Scientist: The target is prefoldin subunit 5, from animals, and the binder is a 74-residue miniprotein.

The target sequence: MAQVNMAELSLPQLEVVKSQLDQEVEFLSTSIAQLKVVQNKYVEAKDCLNVLNKSNEGKELLVPLTSSMYVPGKLSDVNHVLIDVGTGYYVEKSADNARDFFKRKIDFLTKQMEKIQPALQEKHTMKQVVAEVLSQKIQQLAAVGASQVATTKA

The starting binder: GSLRHVSVDLVGTPRQDPDDPDRYRALLAIRNGLGDVPLMVLKEVDAAGLSEDEIRLAFRRLAEQIAEIARAAQ

Structure prediction before any mutation:
Amino acid sequence: MAQVNMAELSLPQLEVVKSQLDQEVEFLSTSIAQLKVVQNKYVEAKDCLNVLNKSNEGKELLVPLTSSMYVPGKLSDVNHVLIDVGTGYYVEKSADNARDFFKRKIDFLTKQMEKIQPALQEKHTMKQVVAEVLSQKIQQLAAVGASQVATTKA
Amino acid sequence: GSLRHVSVDLVGTPRQDPDDPDRYRALLAIRNGLGDVPLMVLKEVDAAGLSEDEIRLAFRRLAEQIAEIARAAQ
């Protein structure tokens, strides 16, 4: 919807279009950032679960209460985990099922970001084009105004 | 993903294992700063002869050990 249409727009119309593009870019940018924050939470949860399983499988640790008193604790029993399913409610899952859940969430969020990224790129490019057209039109109007002033004085 | 800022916190009150009255179970929340936590792990401590305060302390120290293990894996 064509650079020819933008060249025909007035300064105020171009400023409205630029403002709308600014808002769209900010919205899409913020949305991707928010999706990335959520995705990082699942990546870190999955990594932590893998580290705890791998490092402590079959191990029993002595947990210190005092300098001379210890209690056995089990770090290897990770078969009982609870996962926030996005509502603030936690659901019990096996470690394997939790790992699969995190993988699916990470993949889903990647796909959502991939859907948004082309739109953000397009809007960012359009914003830059509109800003350039606006700048050129301002310079043309300033040049015409200066020429008209010089002619009147002469 | 970085585990360097992981902390682990005891959530709620430890509860007696239904199959072993000398063992207690508690949820430990894994955090990466101040954000929401998608993961809690259920852990057990042998609490024979321990008071309620000692059981809570045991779980807090277990949580600290788990956080250290996760951070050291970096």
């Amino acid at each position: 919807m064509a650079q020819v249409n933008m060249a025909e727009l007035s300064l105020p119309q171009l400023e409205v279009v630029k403002s709308q593009l600014d808002q769209e870019v900010e919205f899409l940018s913020t949305s991707i950032a928010q999706l990335k924050v959520v995705q990082n939470k699942y990546v870190e949860a999955k990594d932590c679960l893998n580290v705890l399983n791998k490092s402590n499988e079959g191990k029993e640790l002595l947990v210190p209460l005092t300098s001379s008193m210890y209690v056995p604790g089990k770090l290897s029993d990770v078969n009982h985990v609870l996962i926030d399913v996005g509502t603030g409610y936690y659901v019990e899952k096996s470690a394997d099922n939790a790992r699969d859940f995190f993988k699916r969430k990470i993949d889903f969020l990647t796909k959502q970001m991939e859907k948004i990224q082309p739109a953000l790129q397009e809007k960012h490019t359009m914003k830059q084009v509109v800003a350039e057209v606006l700048s050129q039109k301002i310079q043309q109007l300033a040049a015409v105004g200066a020429s008209q002033v010089a002619t009147t004085k002469a | 993903g970085s585990l360097r800022h992981v902390s682990v916190d005891l959530v709620g009150t430890p509860r007696q294992d239904p199959d072993d009255p000398d063992r207690y179970r508690a949820l430990l929340a894994i955090r990466n700063g101040l954000g929401d936590v998608p993961l809690m792990v259920l852990k057990e401590v042998d609490a024979a002869g321990l008071s309620e305060d000692e059981i809570r302390l045991a779980f807090r120290r277990l949580a600290e050990q788990i956080a250290e293990i996760a951070r050291a894996a970096q």

Where on the target does it sit?

Colleague: On a surface made of helices and neighbouring strands. All the structures and outcomes here are computed, and none has been checked by experiment.

Scientist: With lysine in place of the binder's Leu42, would you call the result a stronger or weaker binder?

Colleague: Neither; it is predicted to be comparable. Leu42, in the binder's third strand, only grazes target Asp77 and His80. Lysine forms a salt bridge with target Glu92, but binder Lys43 loses its hydrogen bond to the backbone of target Leu75. The two changes may cancel, and the starting design remains the running best.

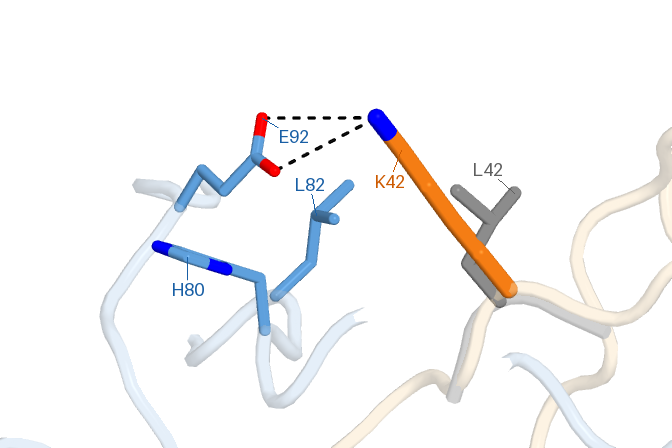
Lysine in place of Leu42 near target His80, Leu82 and Glu92, with the old side chain gray, the new one orange and target residues blue. These views use one predicted model apiece and draw its polar contacts as dashes; the description keeps to bonds found in a majority of the models.

Scientist: How would proline in place of Val37 change the interaction with the target?

Colleague: It is expected to weaken it. Val37 lies in the loop before the third strand, lightly touching target Tyr90. The mutant cannot be placed reliably, so there are no new contacts to read. Proline may restrict the backbone where it leads into the strand. Valine stays.

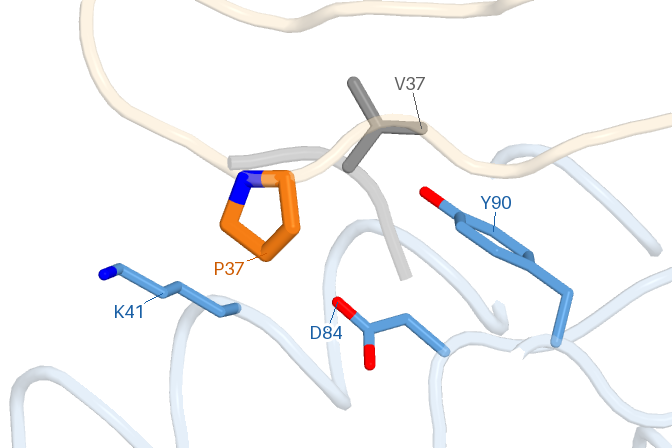
Proline in place of Val37, with target Lys41, Asp84 and Tyr90.

Scientist: Explain how serine in place of Asp36 changes binding.

Colleague: It erodes predicted binding. This loop aspartate makes only marginal contact with target Lys41, and the mutant's position on the target is uncertain. Losing a negative charge near that lysine could matter, though so faint a contact is thin evidence. The mutation is dropped.

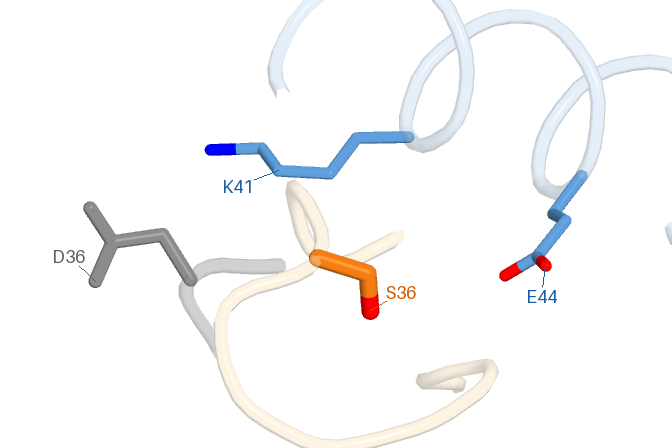
Serine in place of Asp36, laid onto the earlier design's pose, with target Lys41 and Glu44.

Scientist: Does glutamine in place of Leu39 sacrifice binding strength?

Colleague: Yes, a great deal of predicted strength is lost. Leu39, in the third strand, rests against target Val81, whereas the mutant has no dependable binding arrangement. Glutamine probably brings a polar amide into a nonpolar spot with few hydrogen-bonding partners. The running best is unchanged.

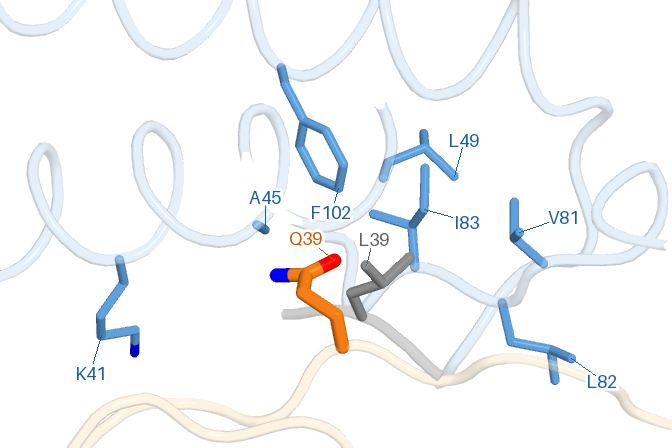
Glutamine in place of Leu39, laid onto the earlier design's pose, with target Ala45, Leu49, Val81 and Phe102.

Scientist: Is the mutant with glutamate in place of Val45 a weaker or stronger partner?

Colleague: Far weaker, the prediction suggests. Val45, further along the third strand, lies against target Val71. With glutamate, no trustworthy complex emerges. A likely reason is the cost of stripping water from a charged group beside a hydrophobic surface. Valine is retained.

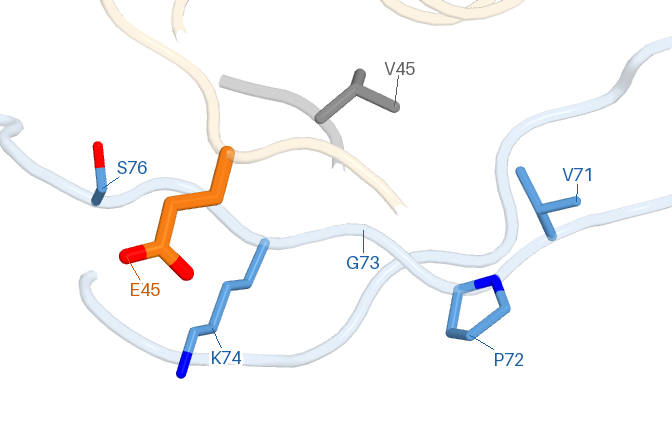
Glutamate in place of Val45, with target Val71, Pro72 and Gly73.

Scientist: With leucine in place of Pro38, would you call the binder stronger or weaker?

Colleague: Much stronger, as modelled. Early in the third strand, Pro38 contacts target Lys41, Tyr42 and Ala45 and shares a backbone hydrogen bond with target Asp84. Leucine lacks that bond and settles against target Lys41, Glu44 and Ala45, while binder Val37 gains contact with target Tyr90. A longer side chain and a freer backbone may help this stretch fit the target helix. This mutant becomes the running best.

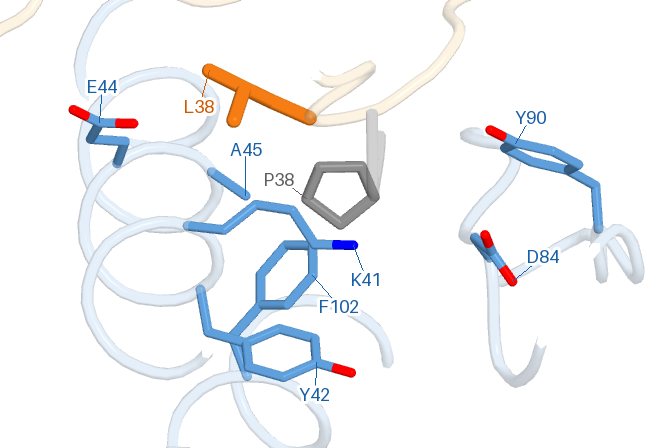
Leucine in place of Pro38, with target Lys41, Tyr42, Glu44, Ala45, Asp84 and Tyr90.

Scientist: On that design, how would asparagine in place of Leu42 change the interaction?

Colleague: By the prediction, it likely wouldn't. Leucine skims target Asp77 and His80, and asparagine skims target Asp77 and Leu82. Neither side chain seems to contribute much, and leucine stays.

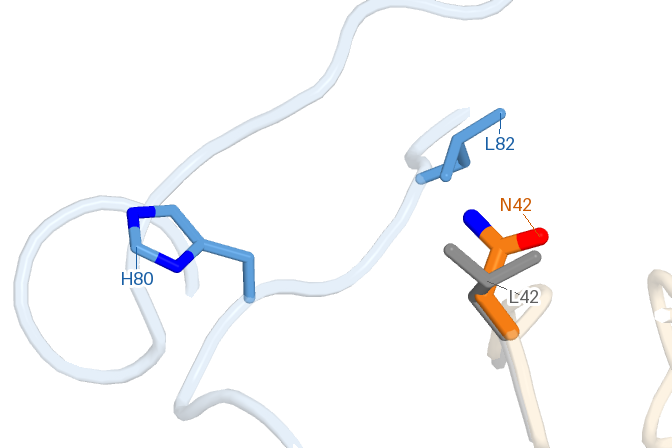
Asparagine in place of Leu42, with target His80 and Leu82.

Scientist: Briefly, how does phenylalanine in place of Leu39 change binding?

Colleague: It boosts predicted binding. In the running best, Leu39 meets target Ala45, Cys48 and Val81. Phenylalanine keeps those contacts and also reaches target Leu49 and Phe102, so the ring probably fills this hydrophobic pocket more completely. Elsewhere, binder Ile69 gains contact with target Leu52, binder Ile30 parts from target Cys48, and binder Arg61 loses a hydrogen bond to the backbone of target Pro64. Phe39 is carried forward with Leu38.

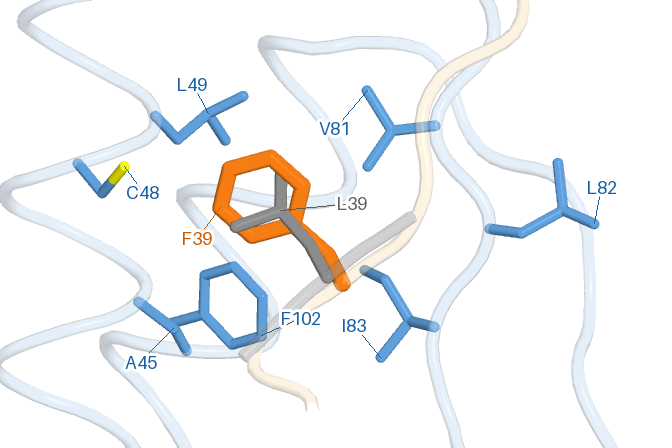
Phenylalanine in place of Leu39, with target Ala45, Cys48, Leu49, Val81 and Phe102.

Scientist: Does alanine in place of Lys43 sacrifice binding strength?

Colleague: No, computed strength improves. In the running best, this third-strand lysine only brushes the target from Lys74 to Val78, and alanine likewise brushes Lys74 to Ser76. The larger shifts are elsewhere: binder Ile30, Met40 and Val41 gain contact with target Leu52, Leu82 and Leu75, respectively, while binder Ile69 leaves target Leu52. Removing a long, charged side chain may let the strand seat better. Ala43 joins the running best.

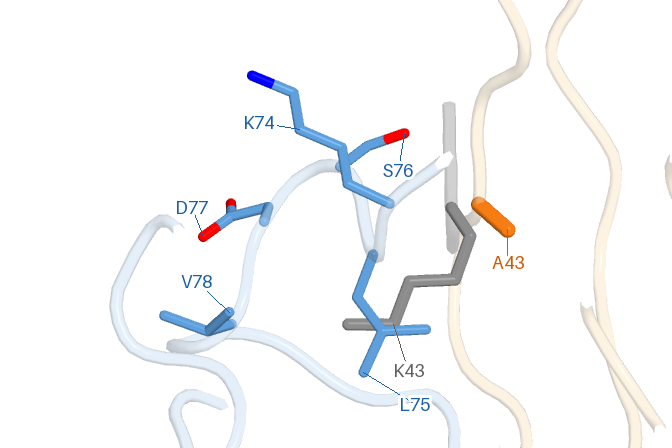
Alanine in place of Lys43, with target Lys74, Leu75, Ser76, Asp77 and Val78.

Scientist: Is the mutant with asparagine in place of Ile69 a weaker or stronger partner?

Colleague: Apparently neither, as modelled. Ile69, in the binder's helix, leans on target Leu61, whereas asparagine scarcely reaches target Asn56 and Leu61. Binder Ile66 loses contact with target Leu52, and binder Leu3 trades target Glu44 for Val51. The contacts don't explain why the lost packing costs so little. Isoleucine stays.

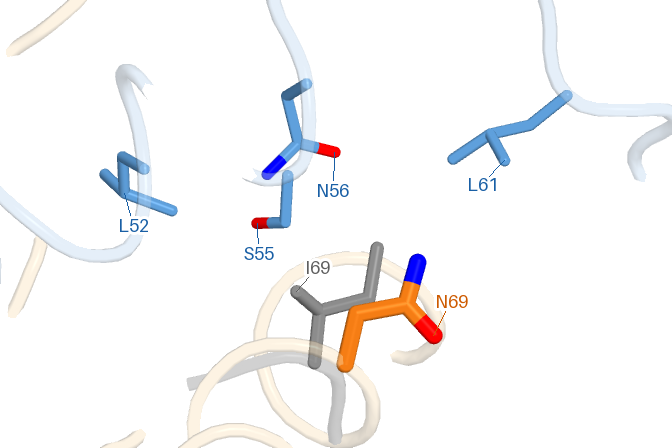
Asparagine in place of Ile69, with target Leu52, Asn56 and Leu61.

Scientist: With serine in place of Gly1, would the binder be stronger or weaker?

Colleague: Neither; the prediction is much as before. At the tip of the binder's chain, glycine makes glancing contact with target Asn40, Val43 and Glu44, and serine only with Glu44. The position seems too peripheral to matter much, and the mutation is not kept.

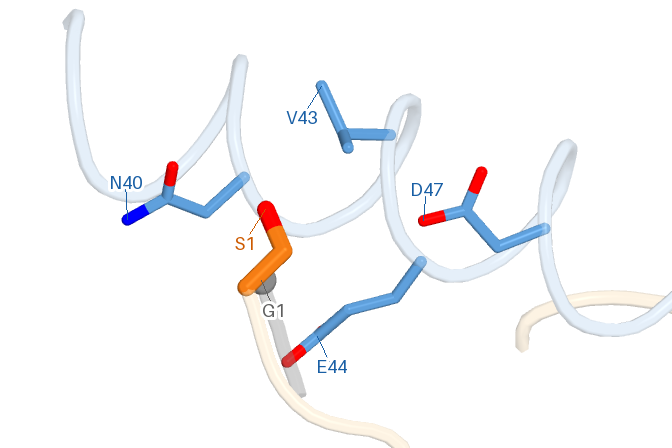
Serine in place of Gly1, with target Asn40, Val43 and Glu44.

Scientist: How would glutamate in place of Asp46 change the interaction?

Colleague: It isn't expected to change it. At this third-strand position, both residues rest on target Pro72 and share a backbone hydrogen bond with it. Glutamate avoids aspartate's close approach to the similarly charged target Glu60, but binder Ile69 loses contact with target Leu61. Any relief from repulsion may be small or offset. Aspartate remains.

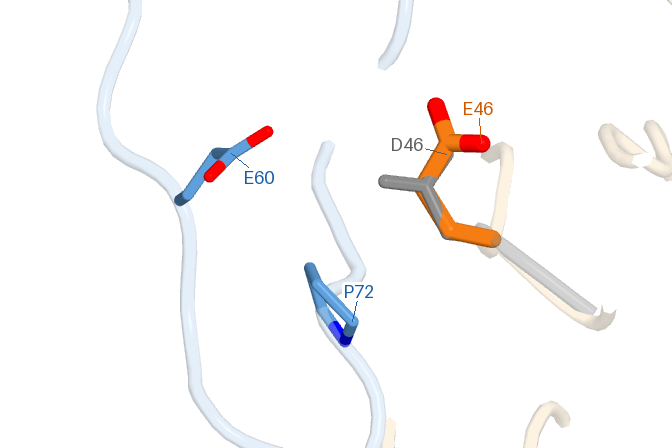
Glutamate in place of Asp46, with target Glu60 and Pro72.

Scientist: What does threonine in place of Ala70 do to binding?

Colleague: It leaves predicted binding as is. This helix alanine lies just within reach of target Cys48, Val51 and Leu52. Threonine only grazes the first two, and binder Ile66 loses contact with target Leu52. The added bulk appears to find no useful grip, so alanine stays.

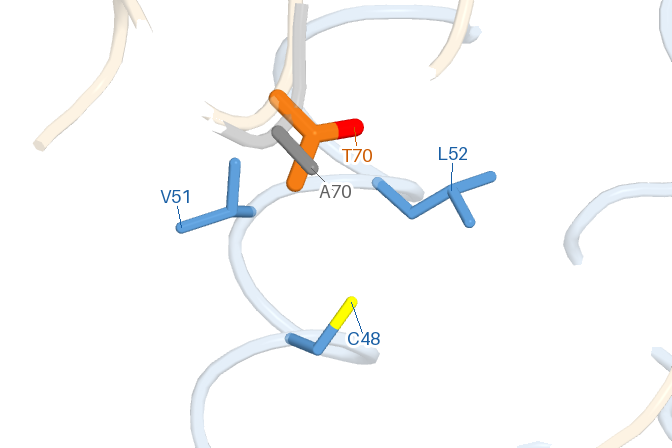
Threonine in place of Ala70, with target Cys48, Val51 and Leu52.

Scientist: Does aspartate in place of Glu54 sacrifice binding strength?

Colleague: No, modelled strength is preserved. Either residue at this helix position has only slight contact with target Leu65. Shortening a side chain at the rim while keeping its charge plausibly changes little. The running best keeps glutamate.

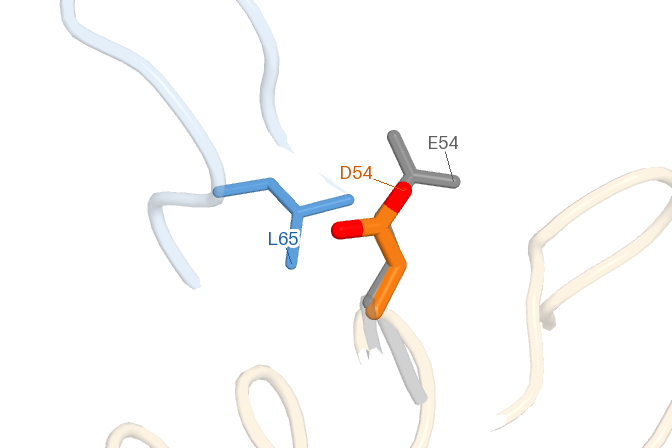
Aspartate in place of Glu54, with target Leu65.

Scientist: Is the mutant with leucine in place of Val45 a weaker or stronger partner?

Colleague: Neither, it appears from the prediction. In the running best, Val45 only skims target Val71, Pro72 and Gly73. Leucine makes fuller contact with target Val71, as does binder Leu50, without a clear benefit. Taken with the glutamate mutant, this suggests that nonpolar character matters more here than exact size. Valine is retained.

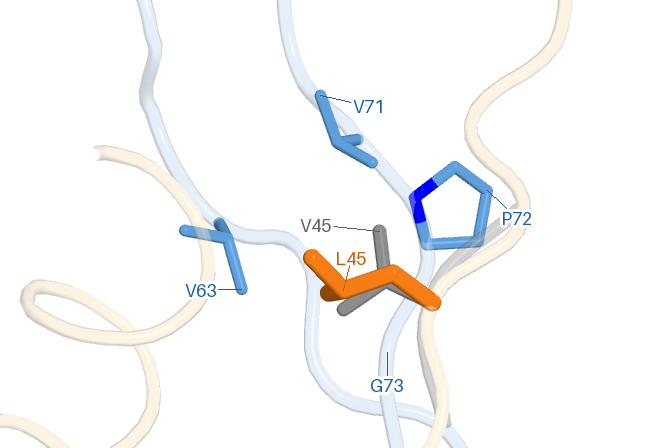
Leucine in place of Val45, with target Val63, Val71, Pro72 and Gly73.

Scientist: With serine in place of Leu42, would you call the result stronger or weaker?

Colleague: Neither; computed binding is comparable. Leu42 now lies against target Ser76 and shares a backbone hydrogen bond with it. Serine keeps that bond and exchanges the packing for further hydrogen bonding to the same residue. Since lysine and asparagine also make little difference, side-chain identity seems unimportant here. Leucine stays.

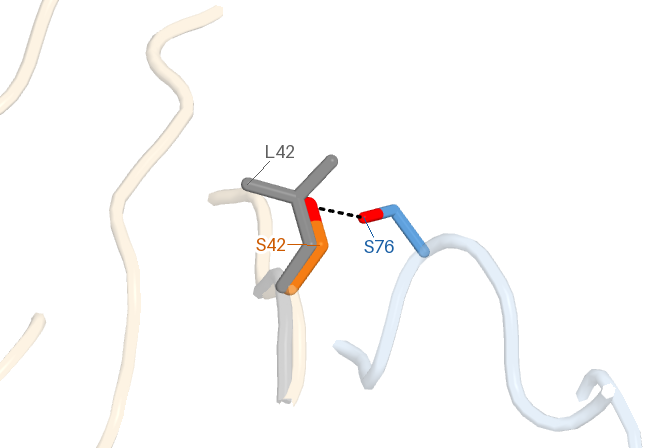
Serine in place of Leu42, with target Ser76.

Scientist: How would isoleucine in place of Val37 change the interaction?

Colleague: Probably not at all, going by the prediction. Both branched, nonpolar side chains sit against target Tyr90. Unlike proline, isoleucine has backbone preferences much like valine's, which may be why the loop accepts it. The mutation is not carried forward.

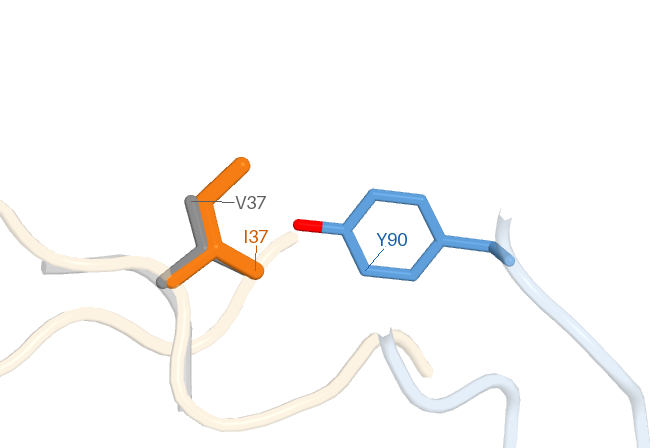
Isoleucine in place of Val37, with target Tyr90.

Scientist: Explain briefly how lysine in place of Leu57 changes binding.

Colleague: Expected binding stays level. Leu57, in the helix, contacts target Leu65. Lysine preserves that contact, presumably through its hydrocarbon stem, and adds a hydrogen bond to the same residue's backbone. Competition from water may leave that bond worth little. Leucine remains.

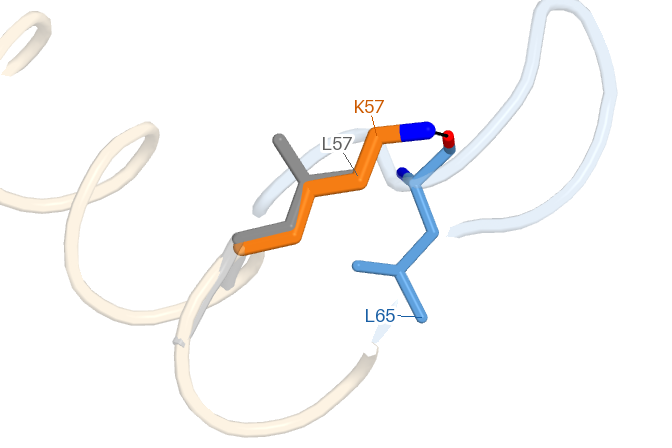
Lysine in place of Leu57, with target Leu65.

Scientist: Does leucine in place of Ala73 sacrifice binding strength?

Colleague: No, predicted strength holds. Near the end of the binder's helix, both residues rest against target Val51. The larger side chain finds no additional partner, which may explain the even result. Alanine stays.

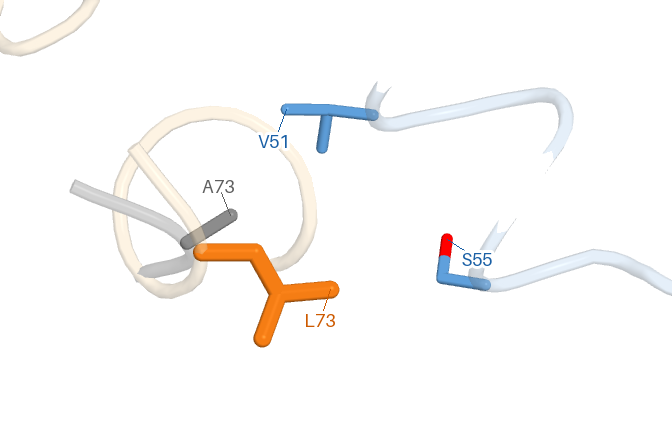
Leucine in place of Ala73, with target Val51 and Ser55.

Scientist: Which design ranks best overall?

Colleague: The one with leucine in place of Pro38, phenylalanine in place of Leu39 and alanine in place of Lys43. It is predicted to bind far better than the starting design, and its interface is modelled with confidence.

Its sequence: GSLRHVSVDLVGTPRQDPDDPDRYRALLAIRNGLGDVLFMVLAEVDAAGLSEDEIRLAFRRLAEQIAEIARAAQ

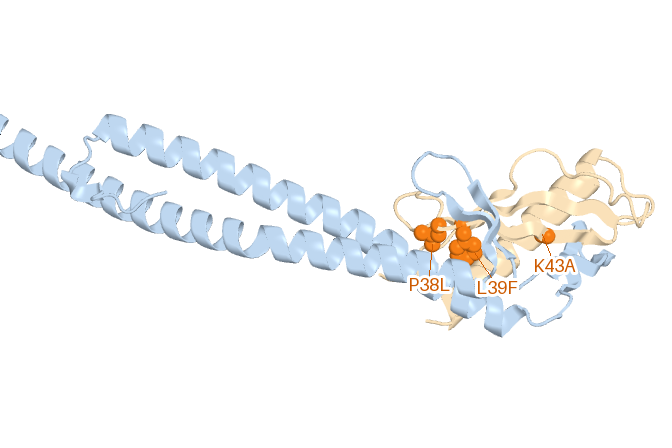
The whole final complex, with the target pale blue, the binder pale orange and the side chains that differ from the start as orange spheres.

Scientist: What does this target want from a binder?

Colleague: The predictions favor an interface built around the binder's third strand. Its Met40, Leu42, Glu44 and Asp46 form backbone hydrogen bonds with target Leu82, Ser76, Lys74 and Pro72, respectively. The binder's helix adds a hydrophobic flank, with Leu57 on target Leu65, Leu62 on target Leu61 and Val63, and Ile66 on target Leu52 and Leu75.

The clearest side-chain preferences lie along the strand. Binder position 38 does much better with leucine than proline against the target helix. Position 39 favors a large hydrophobic residue, with phenylalanine the best of those tried, in the pocket around target Ala45, Cys48, Leu49 and Val81. Position 43 favors the small alanine over lysine, and position 45 accepts valine or leucine. In the preceding loop, aspartate suits position 36 beside target Lys41, and valine or isoleucine suits position 37 beside target Tyr90.

The predictions argue most strongly against polar glutamine at 39 and charged glutamate at 45, and also against proline at 37 and serine at 36. Extra polar bonds at 42 or 57, or more bulk at 70 or 73, bring no clear computed gain. What they favor is keeping the strand paired and fitting its nonpolar side chains closely to the target.